# Substitutions in a nanobody against a DUF2508 protein

The target was a DUF2508 domain-containing protein from Bacilli.

Target sequence: MGKKIKKKDVDMELLNSIYQLELEWKQIHSIMEHSVEASYVGRLQESLAQAKYIFLLKEARHRNLHAFKIE

Starting nanobody, numbered sequentially along the chain: EVQLVESGGGLVQPGGSLRLSCAASGFTLDSEYEIGWVRRAPGKGEELVARVNPESGSTSYADSVKGRFTISADISKNTAYLQMNSLRVEDTAVYYCARLVVNYKIGYALVDYWGQGTLVTVSS

A model of the two together, with the target as the first chain:
Amino acid sequence: MGKKIKKKDVDMELLNSIYQLELEWKQIHSIMEHSVEASYVGRLQESLAQAKYIFLLKEARHRNLHAFKIE
Amino acid sequence: EVQLVESGGGLVQPGGSLRLSCAASGFTLDSEYEIGWVRRAPGKGEELVARVNPESGSTSYADSVKGRFTISADISKNTAYLQMNSLRVEDTAVYYCARLVVNYKIGYALVDYWGQGTLVTVSS
């Protein structure tokens, strides 16, 4: 018998995914910015990572997810 | 039923002080949740101004209020407080108490429940 899934758990899972995609995109972006010979595949990978990140941000807005950085 | 009831808002002159209270019910402050204050000024988005982990005492503040605002929690009264000192006109906002779920690995706090809000007006 599975546990009842709460909205906060789903929202936190989405937030974690957004965070992981942001890291992926920024890592690829940094490589491209410091590369003398940026490859076509590298630029495509950067664009894909950015698109996934933006897609999940739009999903978060659609779900009225209220989250804040803590620093 | 989870409830957060704010009090202590009002009109104050620049340089003045206010103390906001957030009385929690339906859960205990020594649980997995944290408490924070989110403010919303006219024409601006939401800003988490302060948060506290009532069990560990860990806090953080927005740069805009650091050094002027102090958040605290009293587990025995199940209540959180925001002491606001050296208030400025730009601190004028509706202040919402929020129950937070915090993920320290990614550095984010997610709002789980909102209070009704209390208005703070800083004006001459």

Nothing was measured experimentally; the structures and binding effects are all computational predictions.

1. With Asn103Gln in CDR3, the binder was predicted to bind worse than the starting design, which remained the current lead. Both amides lay against target Met12, so the extra methylene found no new partner. The contacts did not explain the decline.

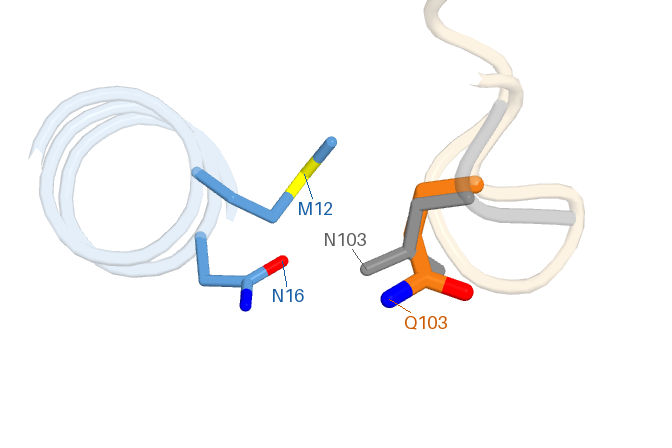
Asn103Gln near target Met12 and Asn16, with the old side chain gray, the new one orange and target residues blue. These views use one predicted model apiece and draw its polar contacts as dashes; the text counts only contacts that most of the models share.

2. Once Gly107Phe and Ala109Glu were introduced in CDR3, binding was expected to fall far below that of the current lead. Gly107 and Ala109 had formed main-chain hydrogen bonds with target Ile70 and Phe68, respectively, and the variant could not be placed reliably. Larger side chains may have disrupted this strand pairing, though either substitution could have been responsible.

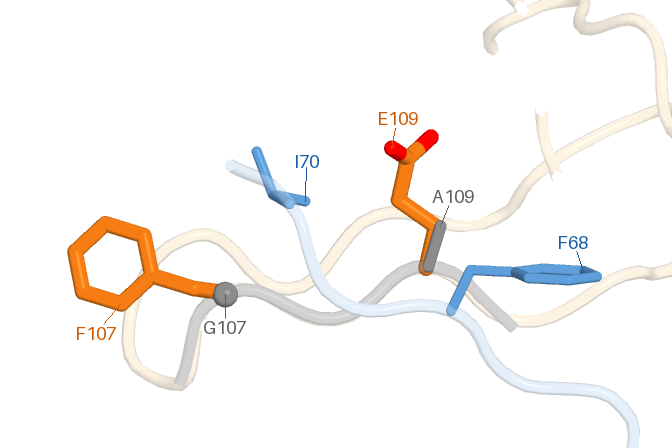
Gly107Phe and Ala109Glu with target Phe68 and Ile70.

3. As a result of Tyr104Asp in CDR3, predicted affinity rose, and the variant became the current lead. The tyrosine had rested on target Ile70, which the aspartate only grazed. Elsewhere, binder Glu46 gained a salt bridge to target Arg61 and binder Glu32 settled against target Lys8, while binder Tyr33 lost its hydrogen bond to that lysine. The benefit may therefore have come from a wider adjustment of the interface.

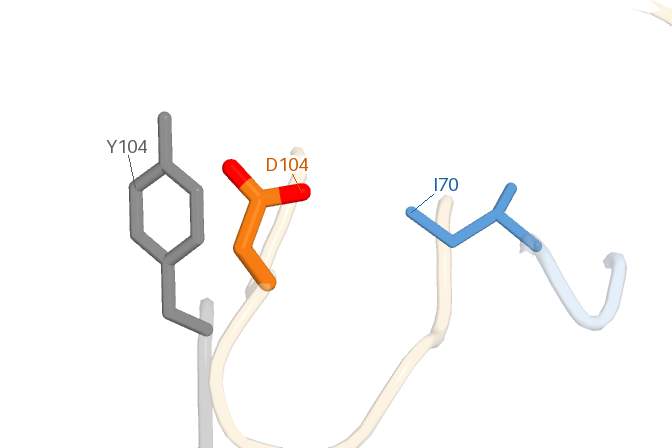
Tyr104Asp beside target Ile70.

4. The binder was again altered by Asn103Gln, now alongside Asp104. Its modelled grip loosened, and the substitution was dropped. Glutamine once more simply kept the contact with target Met12. An added contact between framework Trp114 and target Phe68 offered no explanation for the loss.

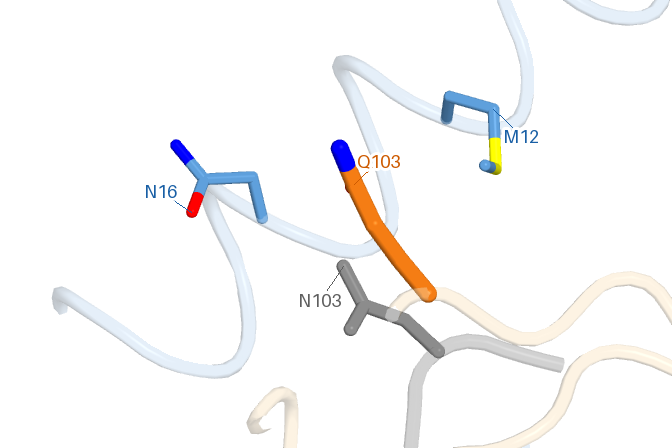
Asn103Gln with target Met12 and Asn16.

5. With Ile106Thr and Leu110Ile in CDR3, the binder was predicted to bind far worse than the current lead. Ile106 had covered Leu15 and Tyr19 on the target helix, while Leu110 had nestled among target Asp11, Leu14, Leu15, Leu65, His66 and Ala67. No dependable binding mode remained. Added polarity at 106 or shifted branching at 110 could have spoiled this largely hydrophobic fit.

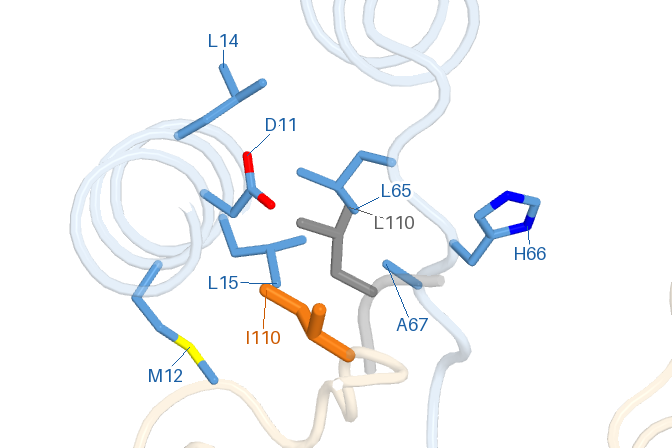
Leu110Ile among target Asp11, Met12, Leu14, Leu15, Leu65, His66 and Ala67.

6. Once Ile106Leu was made alone, binding was expected to drop sharply relative to the current lead. Isoleucine had fitted against target Leu15 and Tyr19, whereas leucine left the binder's placement uncertain. Since the two are similarly hydrophobic, the site probably depended on isoleucine's beta-branched shape as well as its nonpolar surface.

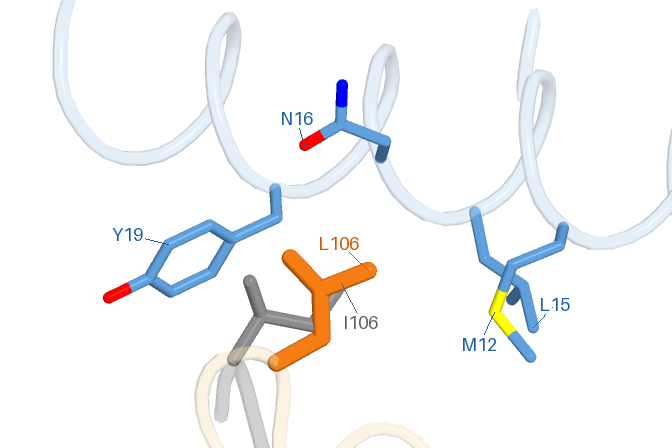
Ile106Leu with target Met12, Leu15, Asn16 and Tyr19.

7. As a result of Arg51Tyr in CDR2, predicted affinity was essentially neither gained nor lost, and the current lead stood. Both side chains leaned on target Ile70, suggesting that an aromatic ring served about as well there as arginine's aliphatic stem.

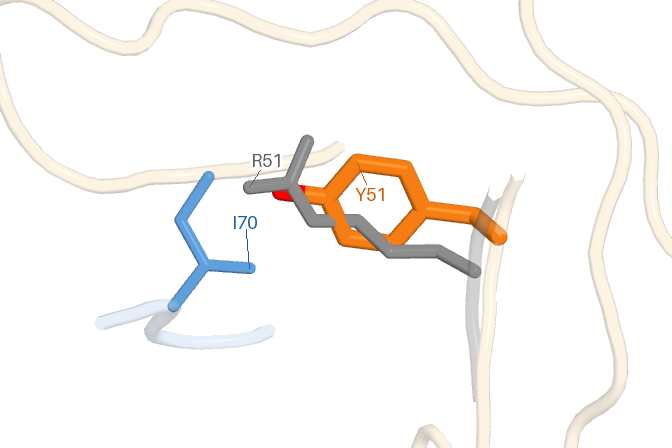
Arg51Tyr beside target Ile70.

8. The binder was altered by Arg51Tyr, the reversion Asp104Tyr and, also in CDR3, Val111Thr. Its modelled grip tightened, and all three were carried forward. Tyr51 kept the contact with target Ile70, while Tyr104 had no consistent partner. Thr111, like valine, paired with the backbone of target His66 and touched Phe68, but brought a hydroxyl to the strand's edge. These nearly unchanged contacts left the gain unexplained. Arg51Tyr alone had been neutral, and the other two were not separated.

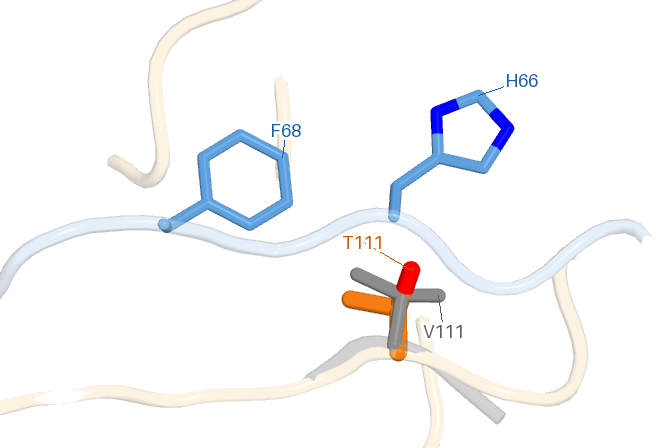
Val111Thr with target His66 and Phe68.

9. With Val101Asn in CDR3, the binder was predicted to bind worse than the current lead. Asparagine preserved valine's contacts with target Lys8 and Met12 and added a hydrogen bond to Lys8, while binder Leu110 lost touch with target His66. The new bond perhaps failed to repay the cost of stripping water from an amide beside methionine.

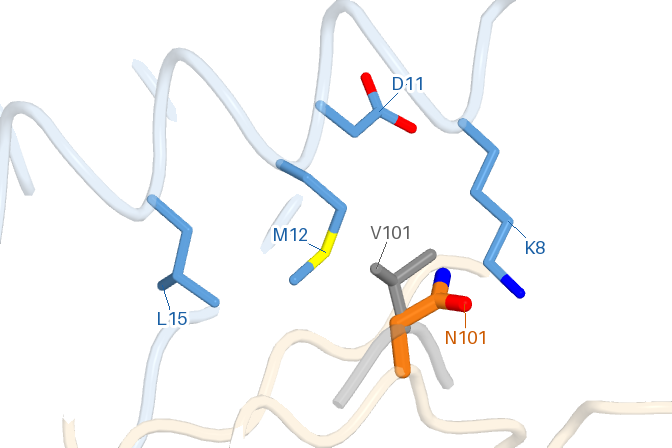
Val101Asn with target Lys8, Asp11, Met12 and Leu15.

10. Once Glu55Tyr in CDR2 was combined with Tyr108Phe and Ala109Ile in CDR3, expected binding fell steeply, and none was kept. Glu55 had lacked a stable partner, but Tyr108 had hydrogen-bonded to target Glu22 and Tyr53, and Ala109 had paired with target Phe68. The variant gave no trustworthy complex. Loss of the tyrosine hydroxyl and crowding at the paired strand were both plausible causes.

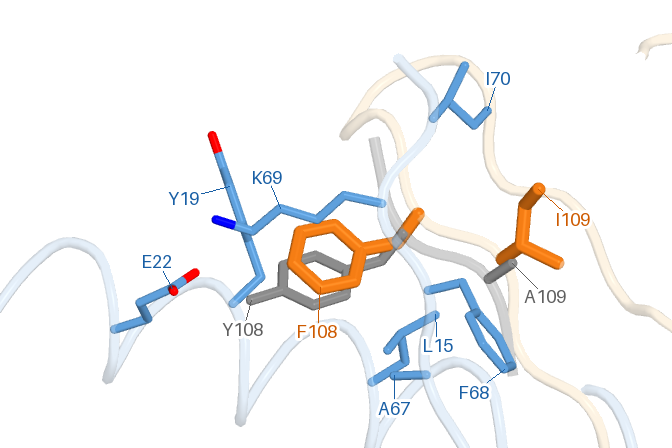
Tyr108Phe and Ala109Ile with target Leu15, Tyr19, Glu22 and Ala67 through Ile70.

11. As a result of Glu32Lys in CDR1 and Tyr108Asp in CDR3, much of the predicted affinity was lost, and the current lead stayed. Glu32 had formed a salt bridge with target Lys8, and Tyr108 had lain among target Leu15, Ile18, Tyr19, Glu22, Phe68 and Lys69. No reliable arrangement emerged, but in the old geometry each substitution would have brought like charges together, at Lys8 and Glu22, and aspartate would also have surrendered the ring's broad packing.

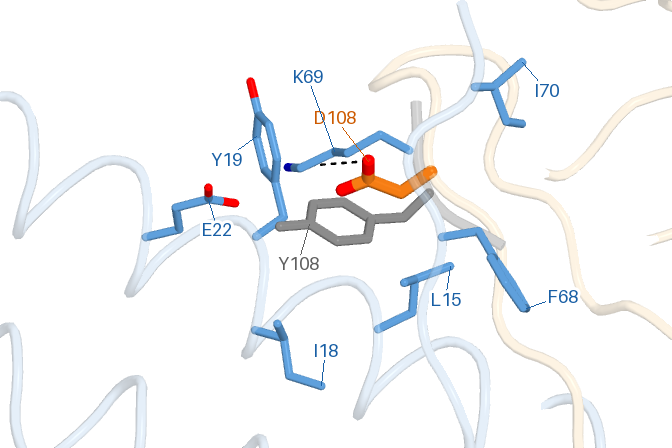
Tyr108Asp among target Leu15, Ile18, Tyr19, Glu22 and Phe68 through Ile70.

12. The binder was altered by Ile106Gly and Asp112Asn, both in CDR3. Its modelled grip loosened greatly, and both were discarded. Glycine gave up isoleucine's packing and only brushed target Tyr19 and Lys69, while binder Tyr108 came away from target Leu15. Asn112 replaced a like-charge approach to target Asp11 with a hydrogen bond, but forfeited the salt bridge to target Lys7. Step 6 made position 106 a likely contributor, without excluding 112.

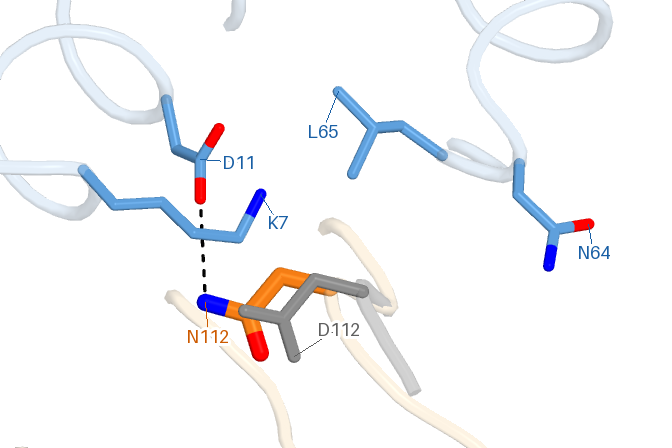
Asp112Asn with target Lys7, Asp11, Asn64 and Leu65.

13. With Thr111Ile in place, the binder was predicted to bind worse, so threonine stayed. Isoleucine retained the backbone bond to target His66 and the contact with Phe68, and added packing against His66. Other contacts appeared too, but binder Glu46 lost its salt bridge to target Arg61, and binder Glu32 its backbone hydrogen bond to target Lys8. The larger side chain may have shifted how the nanobody sat.

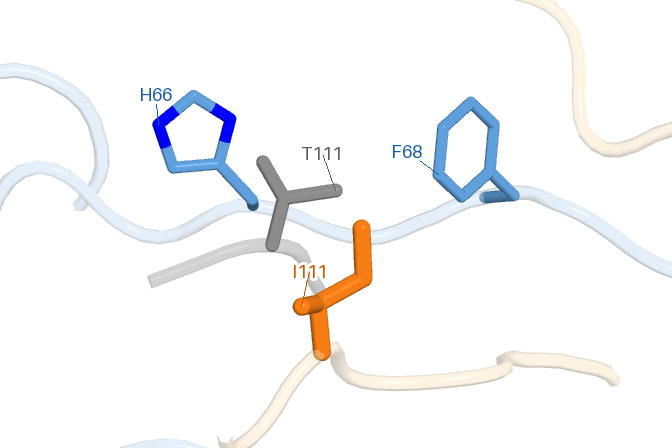
Thr111Ile with target His66 and Phe68.

14. Once Asp112Glu was introduced, binding was expected to decrease relative to the current lead. Glutamate kept the salt bridge to target Lys7, remained near the like charge of Asp11 and reached Leu65. However, binder Glu32 lost its salt bridge to target Lys8, and binder Glu46 its hydrogen bond to target His66. The extra length was apparently accommodated at the expense of polar contacts elsewhere.

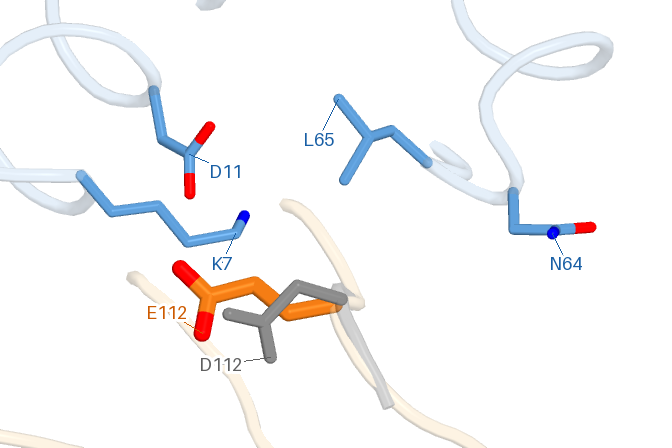
Asp112Glu with target Lys7, Asp11, Asn64 and Leu65.

15. As a result of Asn103Gln and Tyr113Trp in CDR3, predicted affinity increased, and this variant became the current lead. Where asparagine had only touched target Met12, Gln103 also reached Leu15 and hydrogen-bonded to Asn16 and the Met12 backbone. Trp113, like tyrosine, scarcely met target Lys7, and neighbouring Asp112 exchanged its salt bridge to that lysine for simple packing. Glutamine alone had lost twice, so its new fit may have depended on Trp113 or on the substitutions from step 8. Neither member of the pair could be credited separately.

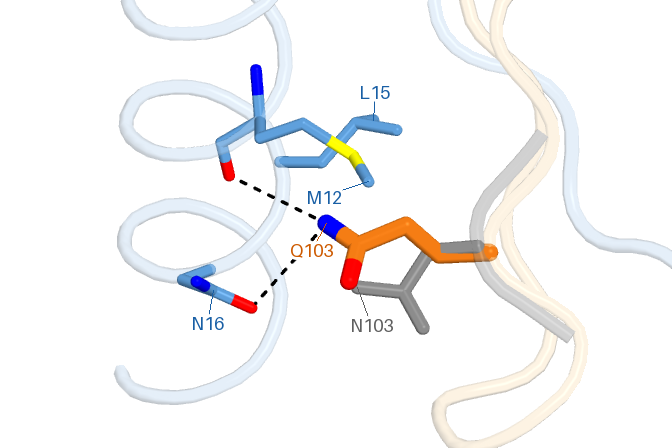
Asn103Gln with target Met12, Leu15 and Asn16.

16. The binder was altered by Tyr33Glu in CDR1 and Tyr104Pro in CDR3. Its modelled grip weakened severely, and the current lead was retained. The tyrosines had rested on target Lys8 and Ile70, respectively, and the variant had no convincing docked position. Since position 104 had accepted aspartate, losing that ring seemed a less likely cause than proline's backbone constraint or the change at 33.

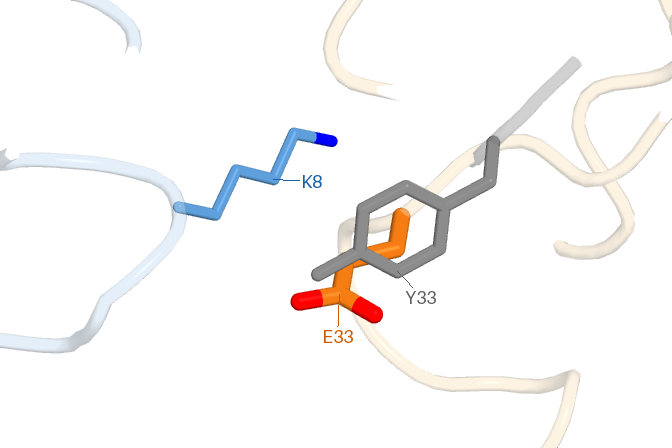
Tyr33Glu beside target Lys8.

The best design came from step 15 and differed from the start by Arg51Tyr, Asn103Gln, Val111Thr and Tyr113Trp. It was predicted to bind far better than the starting nanobody, through a confidently modelled interface.

Final sequence: EVQLVESGGGLVQPGGSLRLSCAASGFTLDSEYEIGWVRRAPGKGEELVAYVNPESGSTSYADSVKGRFTISADISKNTAYLQMNSLRVEDTAVYYCARLVVQYKIGYALTDWWGQGTLVTVSS

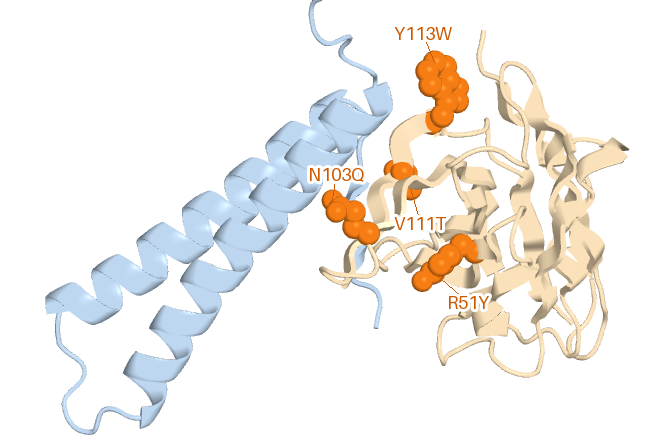
The final complex, with the target pale blue, the binder pale orange and side chains that differ from the start as orange spheres.

The predictions favored a CDR3 that paired its backbone at 107, 109 and 111 with the target strand from His66 to Ile70. Small residues suited this stretch: Gly107, Ala109 and Thr111, which in the final model made an additional hydrogen bond to the His66 backbone. The alternating residues Ile106, Tyr108 and Leu110 covered the target helix around Leu15, with the tyrosine also bonding to target Glu22 and Tyr53. Of these three, only Ile106 was tested alone.

Around that core, the predictions favored a nonpolar Val101, an acidic Glu32 facing target Lys8, and aspartate over glutamate at 112. Position 51 accepted arginine or tyrosine against target Ile70, whereas Gln103 was favored only in the later design carrying Trp113. Framework Val38, Glu46 and Leu48 covered target Phe68 but were never varied. The models argued against reshaping Ile106 or enlarging Thr111 to isoleucine and, less directly, against bulk at 107 or 109, replacing Tyr108 or Leu110, and proline at 104.